Researcher: The target is tRNA dimethylallyltransferase from Acidobacteriota.

Target sequence: MAEAPGPIAILGPTASGKSALAVAVAARTGGAVVNGDPFQAYAGLAIGTGQPTEAERHGVPHRGYGCLDLATEVNPAGFGAQVRAWLEEGPAPVLVTGSGLYLRGIWNQLTDLPEVPPALTLRVRAWAEALGGPVLHRYLAAVDPARAADLHPNDRSRIQRALALHLATGQRPSRLLSGVIQGVPPGWRAILVLPGRERQRARVAARVRAMVRAGWRREAEAVREAGQEADLRRLKPLGYLDWLDAPRGAEARIIQATQAYAKRQGTWFRNQWPELPVWDPDAEPVEVAMARLGVA

Starting minibinder: MSKKTKEELKELRKISDEMFEVVELAIMNEDSTSDQIFNLYILSYEADNAVEDGDPKKAKKYLKKLLNLLIEIAEANM

Modeller: Every structure and outcome here reflects a computed picture of the interface, not an experimental measurement.

Researcher: The first mutant has F38->D and Y45->E. Binder F38 rests against target R253, Q256 and A257, and binder Y45 against target A260 and K263. What happens?

Modeller: Predicted affinity falls. E45 keeps both partners, but D38 retains only A257 and sits near target D242. Lost packing and repulsion between the acids are plausible causes.

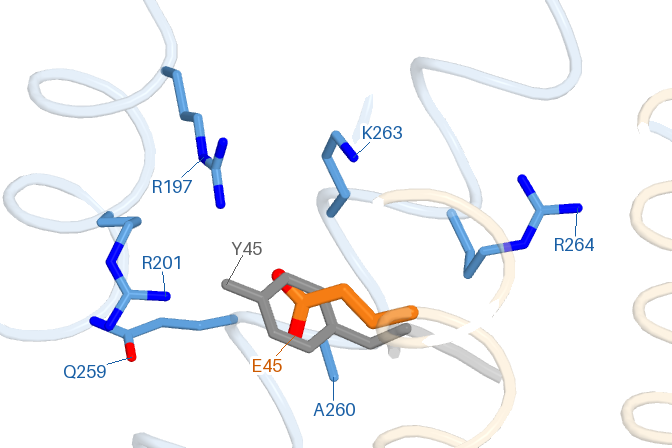
Y45->E near target A260 and K263, with the old side chain gray, the new one orange and target residues blue. In every panel, a dashed line is a polar contact in that particular model; the description keeps to bonds found in a majority of the models.

Researcher: What about F20->E with E24->Y? F20 lies against target Y261, R264, Q265 and W268, while E24 hydrogen-bonds to target S99 and Y261.

Modeller: The modelled interaction gets weaker. E20 forms a salt bridge with R264 but loses Y261 and Q265, and Y24 trades its hydrogen bonds for contact with target L101. The original arrangement of ring and acid seems to fit better.

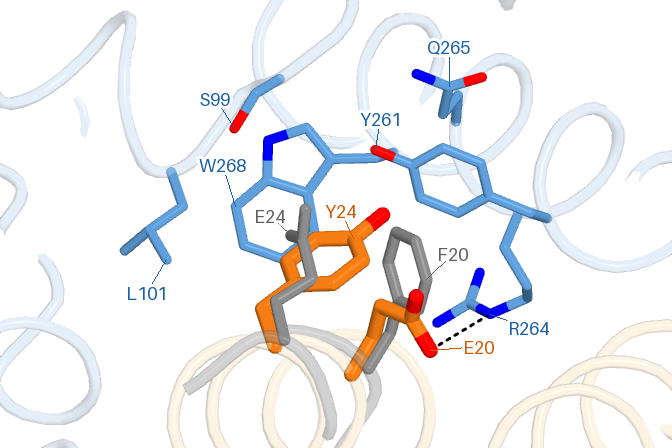
F20->E and E24->Y among target S99, Y261, R264 and W268.

Researcher: And D17->N with Y45->D? D17 pairs with target R264, touches W268 and hydrogen-bonds to N271 and Q272. Y45 meets target A260 and K263.

Modeller: This is expected to hurt. N17 has a hydrogen bond to R264 in place of the salt bridge, and loses N271 and Q272. D45 gains a salt bridge to K263, apparently too little compensation.

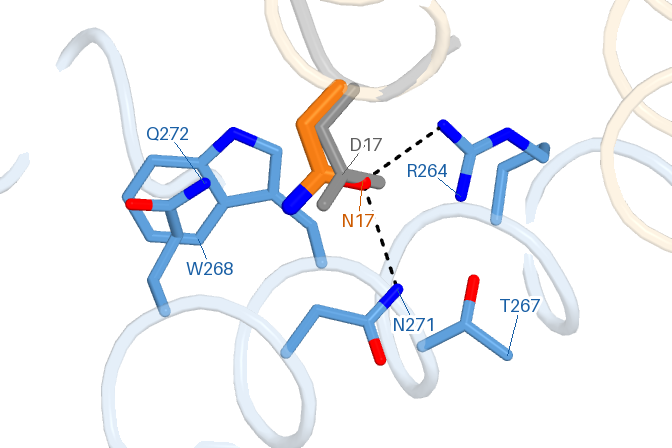
D17->N beside target R264, N271 and Q272.

Researcher: Still on the starting design, take Y41->M and E75->K. Y41 contacts target L238 and Y261, and E75 touches target A142.

Modeller: Predicted affinity rises, making this the running best. M41 lies against target A257 and Y261, while K75 keeps A142. Binder E21 and E30 gain salt bridges to target R123 and R172, respectively, as binder E11 loses R123. Flexible methionine may fit more easily, but either substitution could be responsible.

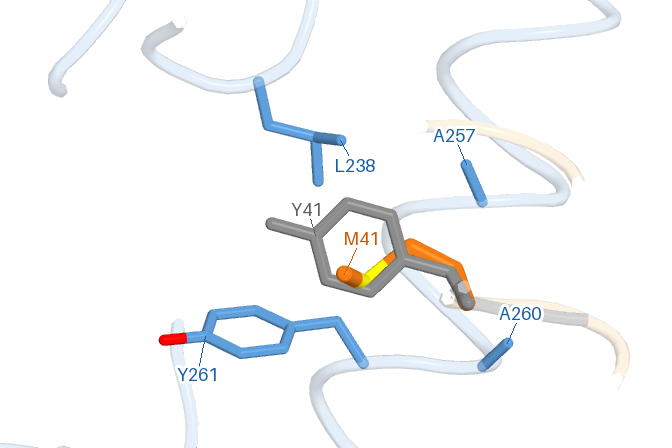
Y41->M among target L238, A257 and Y261.

Researcher: From there, what do E21->R and Y45->I do? E21 bridges to target R104 and R123 and hydrogen-bonds to W268. Y45 rests on target A260 and K263.

Modeller: Predicted affinity decreases sharply, and the binder cannot be placed reliably. An arginine facing two target arginines is a likely problem, though I45 may contribute.

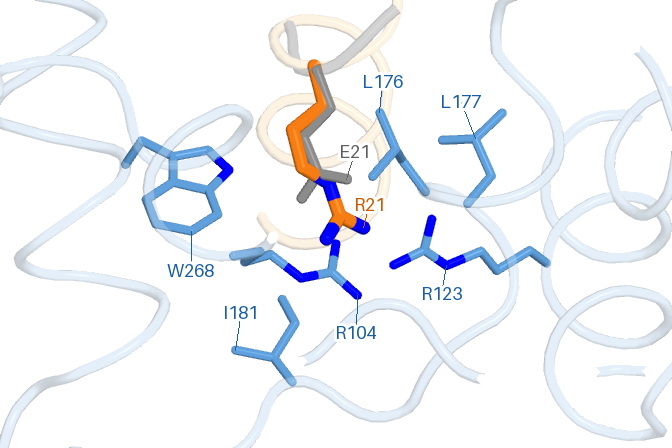
E21->R, overlaid on the earlier design's pose, near target R104, R123 and W268.

Researcher: Consider E24->D and D35->Y. E24 hydrogen-bonds to target S99 and Y261 and touches L101, while D35 pairs with target R253.

Modeller: This mutant is far inferior by the score, with no dependable binding geometry. Aspartate may be too short to reach E24's partners, and tyrosine removes the charge that pairs with R253.

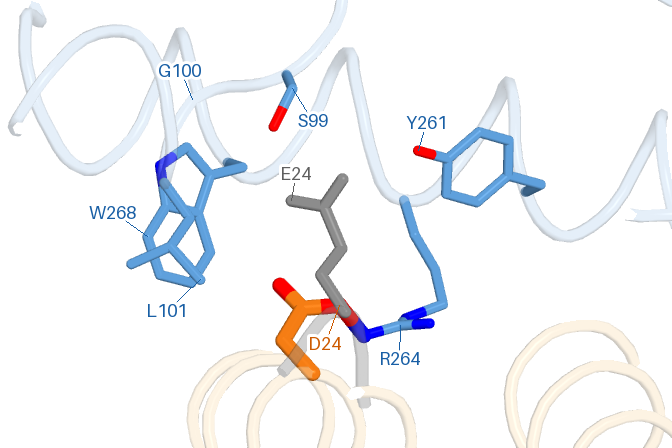
E24->D near target S99, L101 and Y261.

Researcher: How about E21->N and N68->D? E21 engages target R104, R123 and W268, and N68 hydrogen-bonds to target R138.

Modeller: The pair is expected to hurt. N21 keeps a hydrogen bond to W268 but loses both salt bridges, while D68 gains one with R138. This suggests that negative charge matters more at position 21.

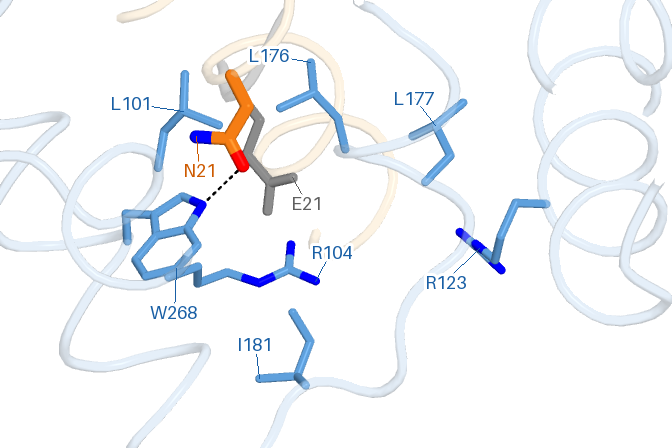
E21->N beside target R104, R123 and W268.

Researcher: What follows from E52->H and K75->V? E52 forms salt bridges with target K263 and R270, and K75 touches target A142.

Modeller: Predicted affinity falls. H52 finds no consistent partner, and V75 only grazes A142. Removing an acid from that basic patch probably costs something, though the two effects are not separated.

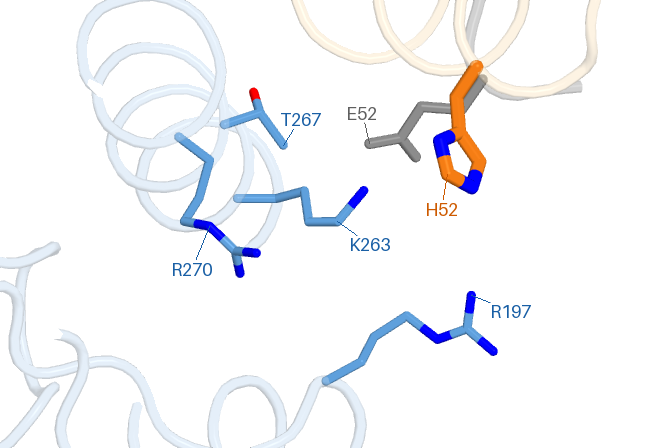
E52->H near target K263 and R270.

Researcher: And E24->K with D48->P? E24 hydrogen-bonds to target S99 and Y261. D48 pairs with target K263, touches R264 and hydrogen-bonds to T267.

Modeller: The modelled interaction gets much weaker, leaving the binder's placement uncertain. Lysine cannot accept hydrogen bonds as glutamate does, while proline removes an acid and may distort the binder's second helix.

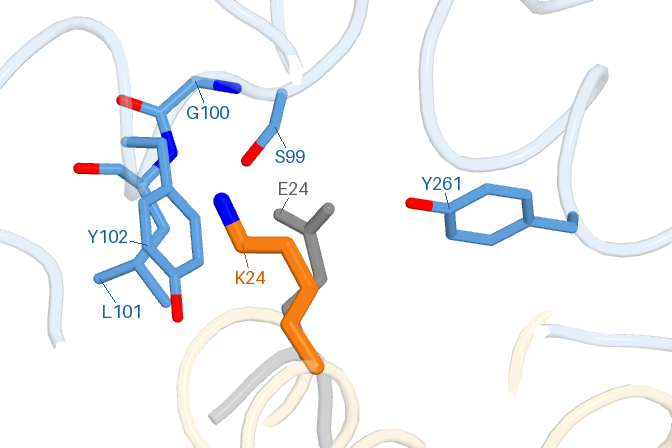
E24->K, overlaid on the earlier design's pose, near target S99 and Y261.

Researcher: Take I27->Y and I71->L. I27 only brushes target F39, R234, L235 and K236, while I71 sits against target R138 and Y139.

Modeller: Predicted affinity is essentially unchanged, so neither is kept. Y27 meets target F39 and L238, hydrogen-bonding to the latter's backbone, while L71 retains only Y139. Gains and losses may cancel.

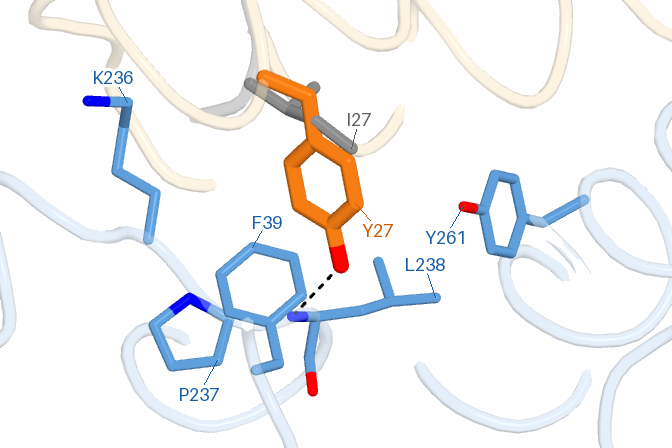
I27->Y near target F39, K236 and L238.

Researcher: What about F38->Y and N49->D? F38 contacts target R253, Q256 and A257, and N49 hydrogen-bonds to target K263.

Modeller: Predicted affinity increases, and both join the running best. Y38 nestles against target L238, D242, R253 and A257 and hydrogen-bonds to D242. D49 forms a salt bridge with target R197. Either could help: tyrosine preserves the ring while offering D242 a donor, and aspartate complements a basic surface.

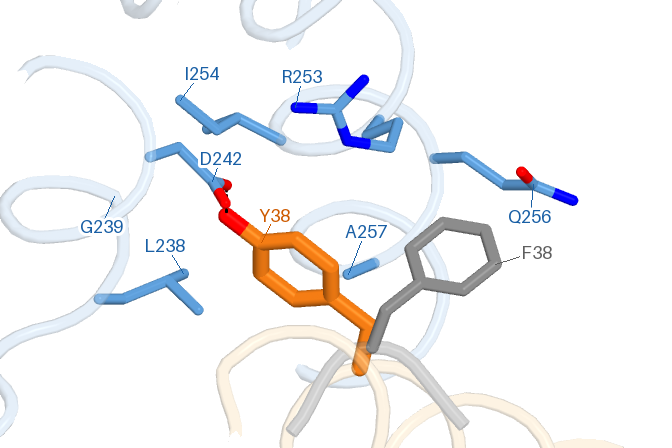
F38->Y among target L238, D242, R253 and A257.

Researcher: How do E11->R and M28->V fare? E11 again pairs with target R123 in this design, and M28 touches target P38, F39 and V74.

Modeller: The mutant is inferior by the score. R11 has no stable contact, and V28 meets target F39 and Y102. The lost salt bridge or valine's shorter reach could be responsible.

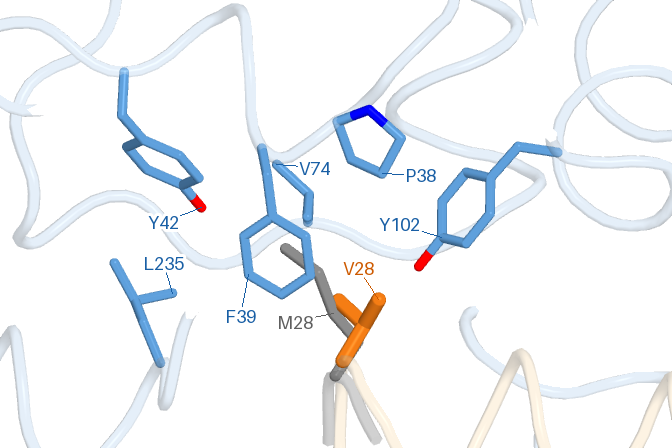
M28->V among target P38, F39, V74 and Y102.

Researcher: And S16->W with F20->Y? S16 hydrogen-bonds to target R264, and F20 lies among target Y261, R264, Q265 and W268.

Modeller: Predicted affinity falls steeply, and no trustworthy arrangement of the complex emerges. Tryptophan may overcrowd serine's space, or the added hydroxyl may not fit at position 20.

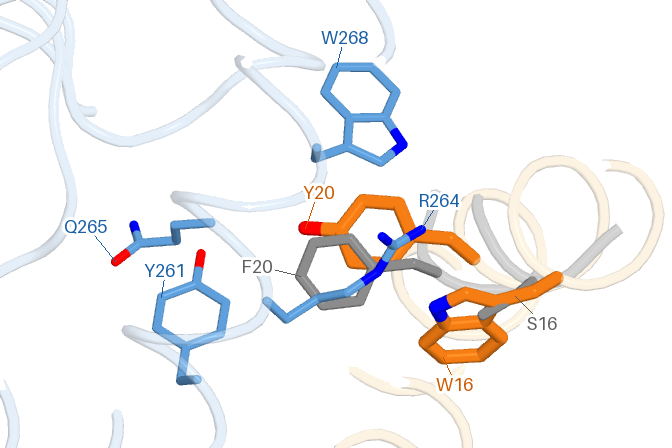
S16->W and F20->Y beside target Y261, R264, Q265 and W268.

Researcher: Consider M28->F and K64->I. M28 contacts target P38, F39 and V74, while K64 touches target L131.

Modeller: The modelled interaction stays about as strong, and the running best stands. F28 meets target P38, F39 and Y102, and I64 keeps L131. Each seems to supply comparable nonpolar packing.

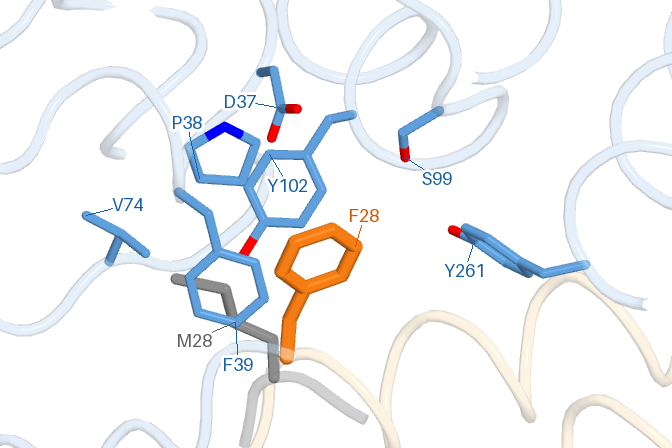
M28->F near target P38, F39 and Y102.

Researcher: What of R13->M and V51->I? R13 touches target N271, while V51 has no regular partner on the target.

Modeller: The modelled interaction gets stronger, so both are carried forward. M13 rests on target T267, and I51 still lacks a partner. Binder I27 gains contact with target Y261, and binder S32 a backbone hydrogen bond with target K236. Removing a positive charge near a basic surface may help, but the contacts offer no clear explanation.

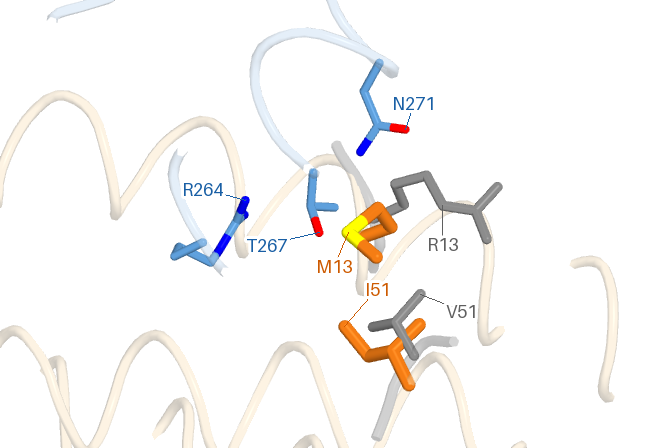
R13->M and V51->I with target R264, T267 and N271.

Researcher: And L12->I with I15->L? L12 just skims target A130, and I15 leans on target W127.

Modeller: Predicted affinity decreases. Neither new side chain keeps a lasting target contact, and binder E11 loses its salt bridge to target R123. Size is unchanged, so branching probably matters here.

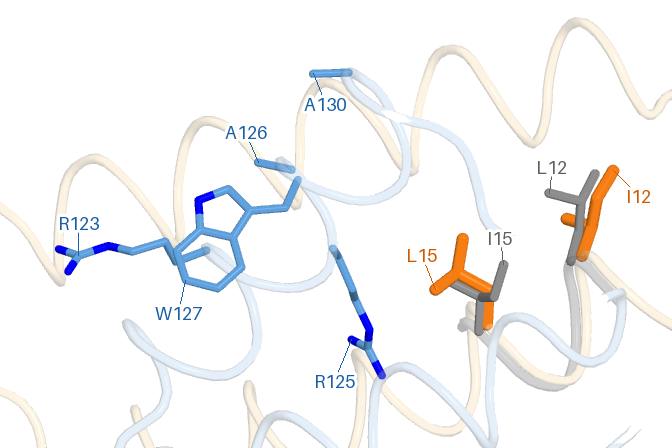
L12->I and I15->L near target R123, W127 and A130.

Researcher: Which design is best overall?

Modeller: The one carrying R13->M, F38->Y, Y41->M, N49->D, V51->I and E75->K. It is far superior to the start by the score, and its interface is predicted with confidence.

Final sequence: MSKKTKEELKELMKISDEMFEVVELAIMNEDSTSDQIYNLMILSYEADDAIEDGDPKKAKKYLKKLLNLLIEIAKANM

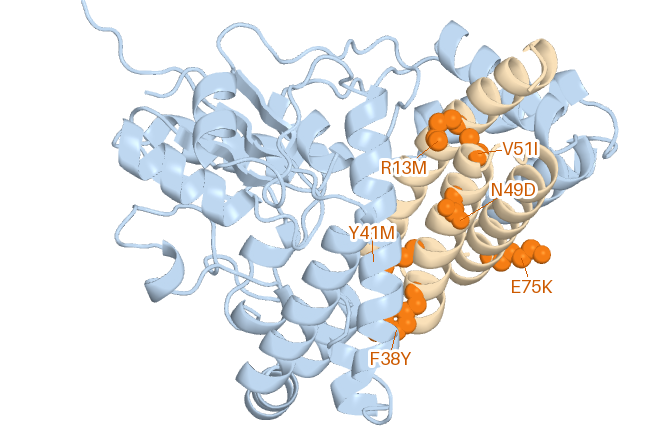
The final complex, with the target pale blue, the binder pale orange and side chains that differ from the start as orange spheres.

Researcher: What does this target want from a binder?

Modeller: The substitutions come in pairs, so preferences at single positions are inferences. The predictions favor acids facing the target's basic residues: binder D17 at R264, E21 at R104, D48 and E52 at K263, and D49 at R197. They also favor glutamate at binder position 24, reaching target S99 and Y261.

For packing, they favor binder F20 against target Y261 and W268, I15 against target W127, M41 beside target A257, and Y38 with its hydroxyl at target D242. Binder positions 27, 28, 64 and 71 appear to tolerate some other large nonpolar or aromatic side chains.

The predictions argue against removing those acids, shortening E24, replacing the rings at binder positions 20, 38 or 45 with acids, adding bulk at 16 and 20 together, or putting proline at 48. A new salt bridge does not reliably repay the contacts given up alongside it.